Reading the interface between a nanobody and a thioesterase-like protein

A lone phenylalanine is the only aromatic residue in this binding site, where it keeps company with lysines, acidic side chains and small hydrophobic patches. The target is a fluoroacetyl-CoA-specific thioesterase-like domain-containing protein from Bacteroidota, and the binder is a nanobody of 119 residues. All structures and outcomes here are computed, so experiments might tell a different story.

Target sequence: MEIGKKLIIEKLVKESDTAAYYGSGFLHVFATPAMIALMEQSAHLLAKFSLTDTQDTVGIEVNVKHTRATPLGAKVYAEAELVAIDGKKLTFKVKAFDDSGSIGEGTHIRYIINPSKYMDRLS

Starting nanobody: QVQLQESGGGLVQAGGSLRLSCAASGFTGEILLTGWYRQAPGKEREFVAAIDFDDIIAYADSVKGRFTISRDNAKNTVYLQMNSLKPEDTAVYYCAADEKGSYPSKRYWGQGTQVTVSS

Numbering is sequential along each chain and follows no antibody scheme. The nanobody meets the target mainly through two of its three binding loops, CDR2 and CDR3, while its framework residue F47 rests against that phenylalanine, target F49. Each variant is made from the running best, initially the starting nanobody, and compared with it.

What does I56E+P104I do, given that I56 in CDR2 nestles among target I9, K11, L38 and Q41, and P104 in CDR3 lies against target P115 and S116? The pair is predicted to weaken binding greatly. E56 keeps only K11 and L38, and I104 only P115, though new contacts form elsewhere with target L7, L45 and F49. A charge in the partly hydrophobic pocket is a plausible cost, but either edit could contribute.

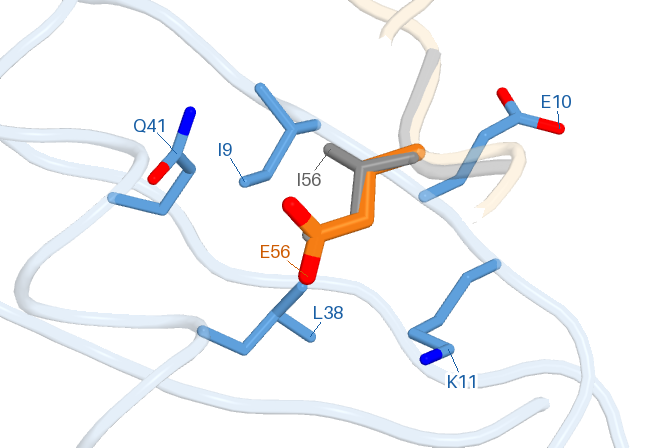
I56E is shown with target I9, K11, L38 and Q41, with the old side chain gray, the new one orange and target residues blue. Dashes in these pictures mark polar contacts in a single prediction; the description keeps to bonds found in a majority of the models.

Binder L33 in CDR1 only grazes target L45 and K48, while D55 in CDR2 forms a salt bridge with target K14. How does L33Y+D55R fare? The predicted effect is strongly negative. Y33 settles against L45, but R55 puts a positive charge beside K14, and binder I56 loses target L38. Repulsion and poorer pocket packing may outweigh whatever the tyrosine adds.

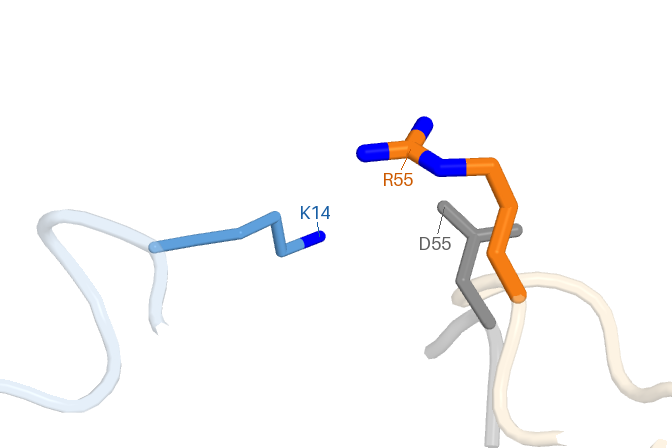
D55R is shown beside target K14.

What about I56Y alone, which sets an aromatic ring where isoleucine meets target I9, K11, L38 and Q41? By the model, this variant is far less likely to bind. Tyrosine touches the same residues, and binder Y37 gains target F49, so the contacts do not explain the loss. The ring may simply be too bulky to sit comfortably.

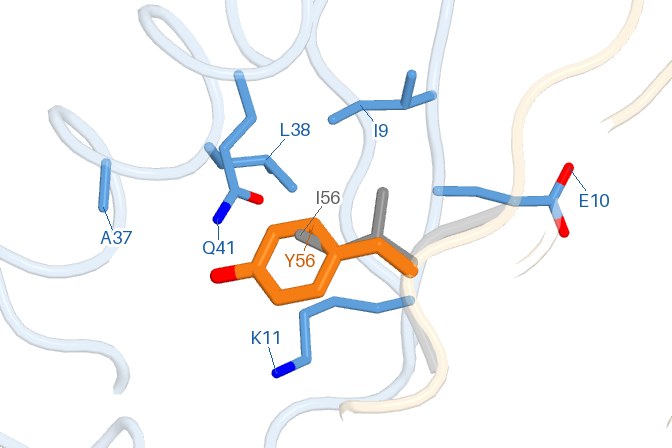
I56Y appears among target I9, K11, A37, L38 and Q41.

In CDR2, D54 bridges to target K11 and K14 despite the nearby negative charge of target D17, and in CDR3, D98 pairs with target K48. What follows from D54W+D98Y? Binding is predicted to weaken. W54 hardly reaches K14, and Y98 leans on K48 without a charge to offer. Binder R107 trades its proximity to K48 for a salt bridge with target D53, which apparently cannot repay the lost pairings.

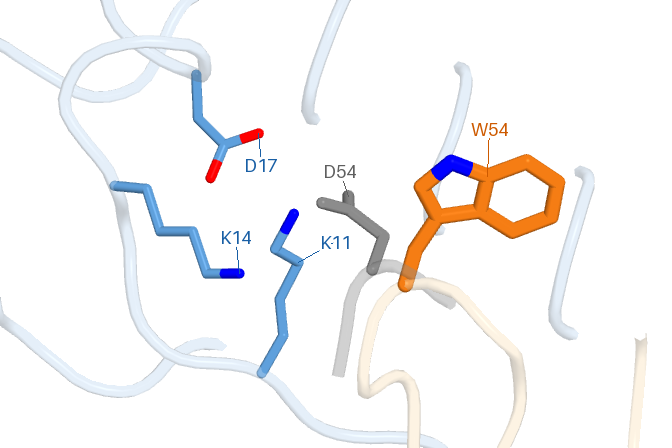
D54W is drawn with target K11, K14 and D17.

How does the nanobody take I57D+D98G, when I57 in CDR2 shares a backbone hydrogen bond with target E10 and binder D98 pairs with target K48? The predicted effect is large and negative. The model cannot place this variant reliably, leaving no new contacts to read. An acid near E10 and the removal of the partner for K48 are both reasonable suspects.

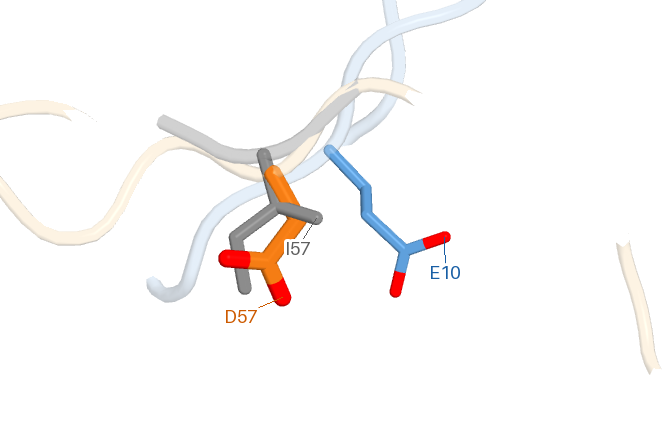
I57D is shown next to target E10.

Binder D54 pairs with target K11 and K14, and A58 in CDR2 sits against target L7. What happens with D54R+A58F? The nanobody becomes much less likely to bind, by the model. No trustworthy arrangement of the complex emerges. Arginine would face two lysines and phenylalanine might crowd the space that alanine occupies, though their effects cannot be separated.

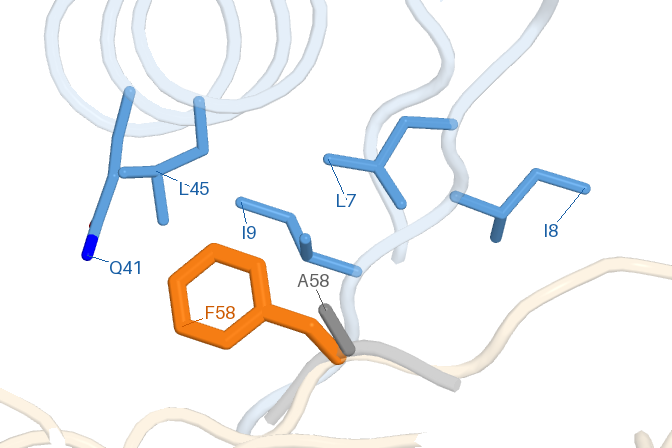
A58F appears with target L7, I8, I9, Q41 and L45.

What comes of D55G, which removes a binder side chain that bridges to target K14? Predicted binding is essentially unchanged, and the running best keeps D55. Glycine only brushes target E10 and K11. This salt bridge seems dispensable, perhaps because binder D54 also pairs with K14.

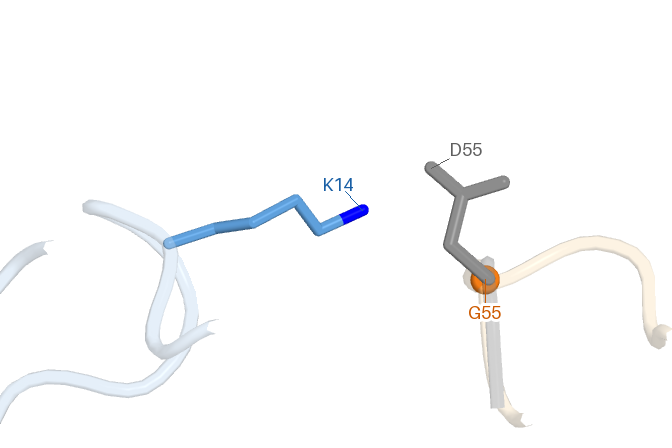
D55G is drawn beside target K14.

Where does I56E+D98S lead, replacing both the isoleucine among target I9, K11, L38 and Q41 and the aspartate paired with target K48? It is predicted to weaken binding severely. The modelled complex is too uncertain to interpret, but burying a charge while giving up a salt bridge could account for the result.

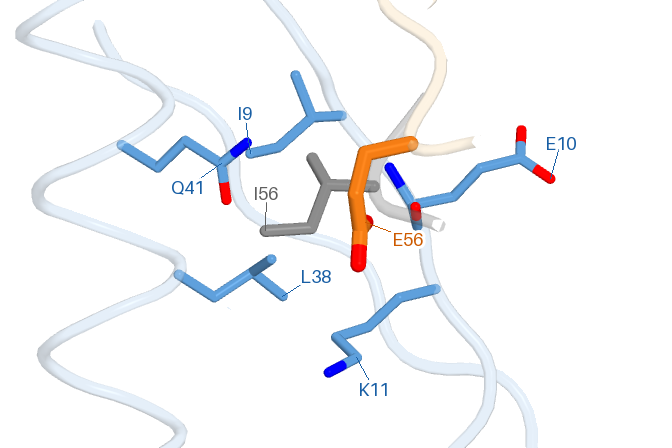
I56E is shown among target I9, E10, K11, L38 and Q41.

And D54S+I56E, which takes the acid away from target K11 and K14 and puts one in the isoleucine's pocket by target I9 and L38? Here too the predicted effect is strongly negative, with no dependable structure. Every variant so far with E56 fares badly, which casts suspicion on glutamate there, although it never appears alone.

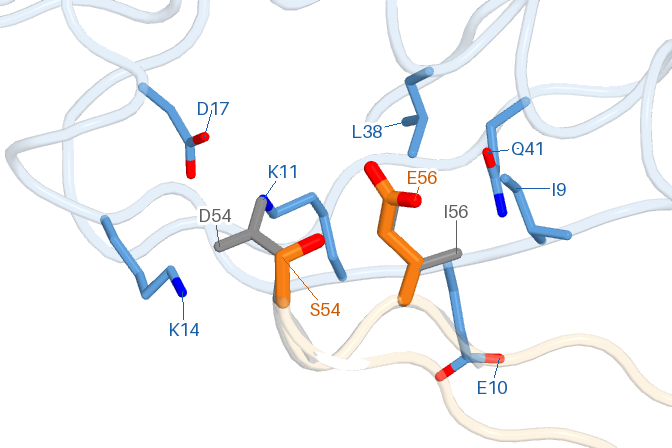
D54S+I56E appears with target I9, K11, K14, D17, L38 and Q41.

Binder I56 fills the pocket of target I9, K11, L38 and Q41, and binder I57 holds the backbone of target E10. How do the neutral, polar replacements in I56Q+I57T compare? The model makes binding far less likely. Q56 gains a hydrogen bond to Q41 but loses I9, which binder A58 now touches, and T57 keeps the backbone bond. A long, flexible side chain may suit the pocket poorly even without a charge, though T57 could share the blame.

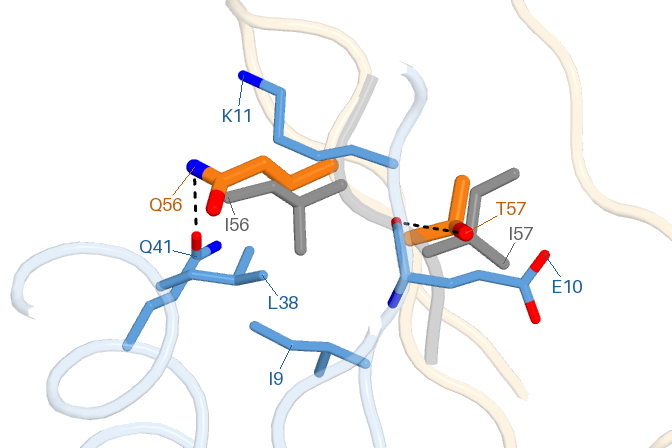
I56Q+I57T is drawn with target I9, E10, K11, L38 and Q41.

What does I56T make of the isoleucine's place among target I9, K11, L38 and Q41? It is predicted to strengthen binding and becomes the running best. Threonine touches just I9 and Q41, while binder Y37 gains target F49. That gain also accompanies I56Y, so it is unlikely to be the whole reason. Threonine branches close to the backbone, as isoleucine does, and its smaller, more polar shape may fit this mixed pocket more easily.

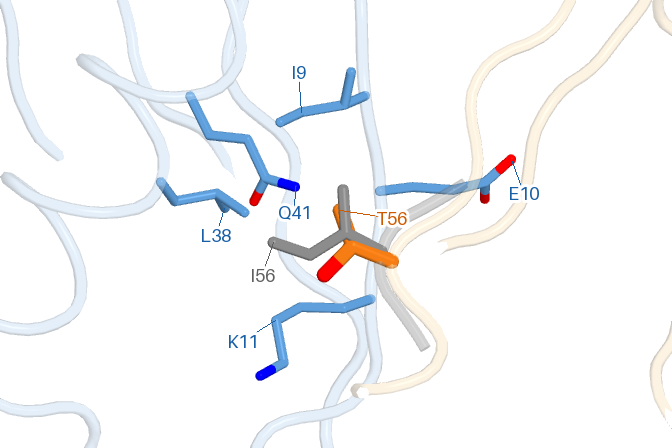
I56T is shown among target I9, K11, L38 and Q41.

With T56 carried forward, Y103 in CDR3 rests on target M119, and R107 in the same loop sits near the like charge of target K48. What is the effect of Y103R+R107E? Predicted binding stays about level, and neither edit is kept. E107 forms a salt bridge with K48, but R103 finds no lasting partner. A gain and a loss may cancel, or both may be small.

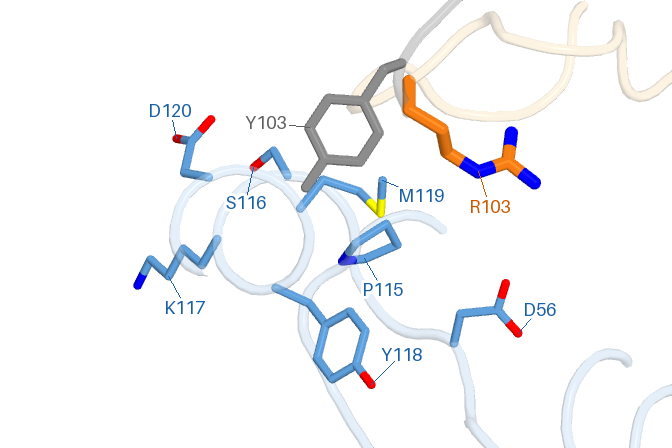
Y103R appears with target P115, S116, M119 and D120.

How does Y103W+P104Y turn out, when binder Y103 touches target M119 and binder P104 now only skims target P115 and S116? The predicted effect is positive, and both edits join T56 in the running best. W103 spreads across P115, S116 and M119. Y104 lies against P115 and target D56, hydrogen bonding to the latter, and binder R107 is no longer close to target K48. Fuller coverage of this patch probably helps, though neither edit can claim the credit alone.

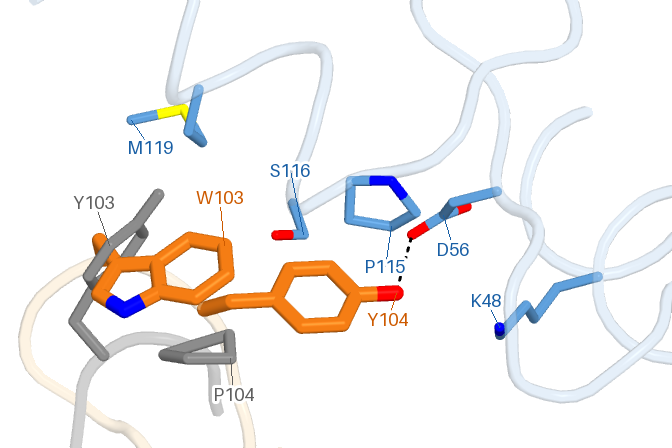
Y103W+P104Y is shown with target D56, P115, S116 and M119, with the old binder laid onto the new pose.

Back in CDR2, T56 touches target I9 and Q41, and I57 bonds to the backbone of target E10. What does T56H+I57Y bring? This variant is less likely to bind, by the model. H56 hydrogen bonds to target K11 and Q41, Y57 keeps the backbone bond, and binder Y59 adds another with target I8. However, binder D54 loses its salt bridge to K11, and binder D55 its bridge to target K14. The larger residues may shift the loop at a cost the new bonds do not cover.

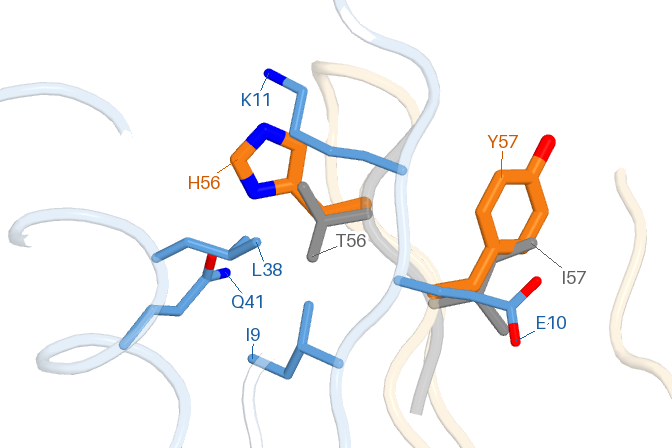
T56H+I57Y is drawn with target I9, E10, K11, L38 and Q41.

Binder D54 pairs with target K11 and K14 and has a backbone hydrogen bond with K14, while binder Y104 engages target D56 and P115. Which way does D54E+Y104R go? It is predicted to weaken binding sharply. E54 keeps the K11 bridge and the backbone bond, but neither it nor binder D55 bridges to K14, and R104 retains only P115. The acid's length may matter as well as its charge, although losing the tyrosine could matter just as much.

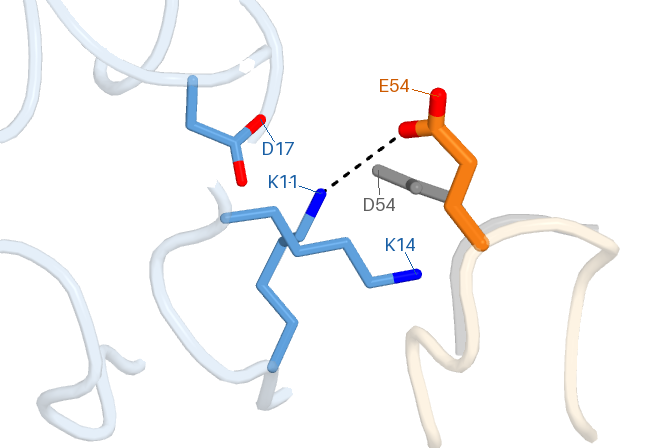
D54E appears beside target K11, K14 and D17.

What about I57L+W103R, where the isoleucine bonds to the backbone of target E10 and the tryptophan covers target P115, S116 and M119? The model finds this variant more likely to bind, and it becomes the running best. L57 preserves the backbone bond, while R103 lies along M119 and forms a salt bridge with target D120. Binder Y104 exchanges target D56 for S116, binder T56 loses target Q41, and target K48 again has both binder D98 and R107 close by. Arginine at 103 finds no steady partner in the earlier variant with P104, so its pairing here may depend on Y104. The leucine may also contribute.

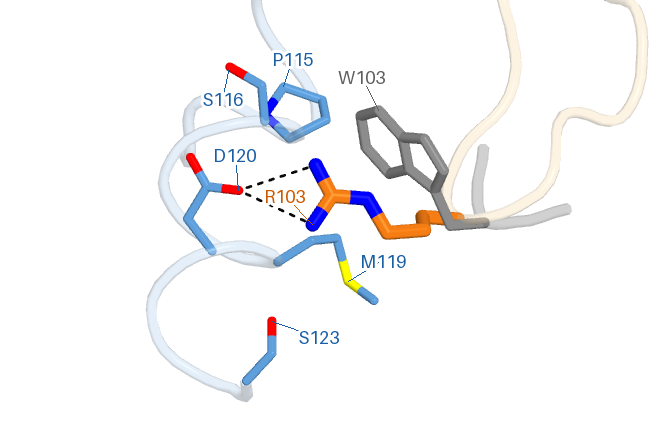
W103R is shown with target P115, S116, M119, D120 and S123.

In CDR2, L57 holds the backbone of target E10, and Y59 lightly touches target L7, I8 and E10. How does L57D+Y59D fare? The predicted effect is negative. D57 keeps the backbone bond but brings its charge close to E10, and D59 merely brushes L7. Repulsion probably contributes, and renewed contacts of binder T56 with target Q41 and binder A58 with L7 do not appear to compensate.

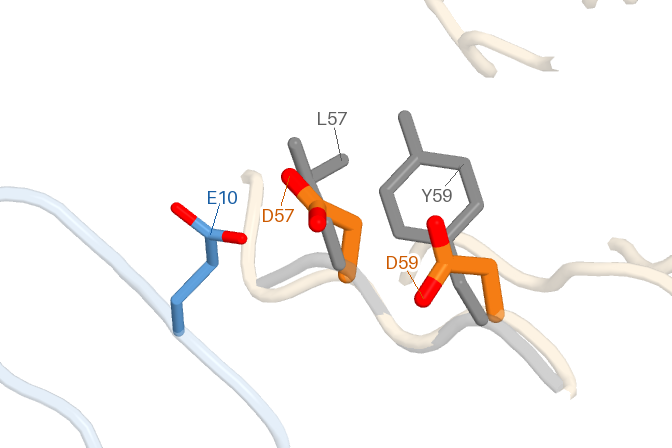
L57D+Y59D is drawn with target E10.

The overall best design carries I56T+I57L+Y103R+P104Y relative to the start. By the model it is far more likely to bind than the starting nanobody, and its interface is predicted with confidence.

Final nanobody: QVQLQESGGGLVQAGGSLRLSCAASGFTGEILLTGWYRQAPGKEREFVAAIDFDDTLAYADSVKGRFTISRDNAKNTVYLQMNSLKPEDTAVYYCAADEKGSRYSKRYWGQGTQVTVSS

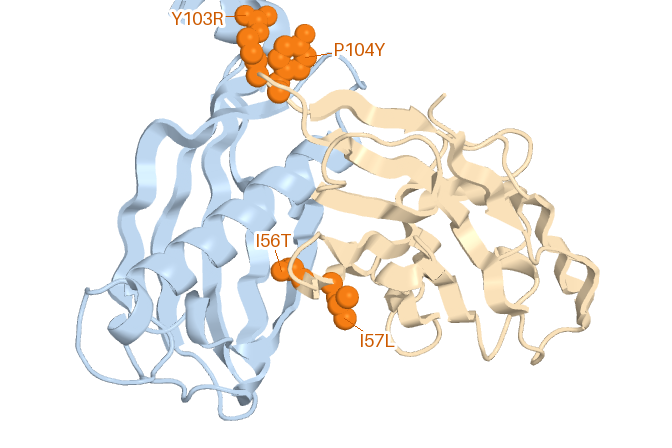
The whole final complex shows the target in pale blue and the binder in pale orange, with side chains that differ from the start as orange spheres.

What, then, does this target want from a binder? In CDR2, the predictions favor aspartate at 54, facing target K11 and K14, while the neighboring acid at 55 appears optional. At binder position 56, beside target I9, they favor a compact side chain branched near the backbone, with threonine ahead of isoleucine. Position 57 holds target E10 through its backbone, and the leading designs have leucine or isoleucine there.

In CDR3, the favored combination is arginine at 103, reaching target M119 and D120, with tyrosine at 104 covering target P115, S116 and M119, and aspartate at 98 paired with target K48. Binder Y37 and F47 against target F49 support the modelled interface, as do hydrogen bonds from binder D52 to target Q41 and from binder W109 to target D53, though no variant tests these binder positions.

The predictions argue against long, bulky or charged side chains at binder position 56, an acid at 57, and positive charges at 54 or 55, with the caution that most of this evidence comes from paired edits. Across these variants, a comfortable fit and well-placed charges seem to count for more than added contacts alone.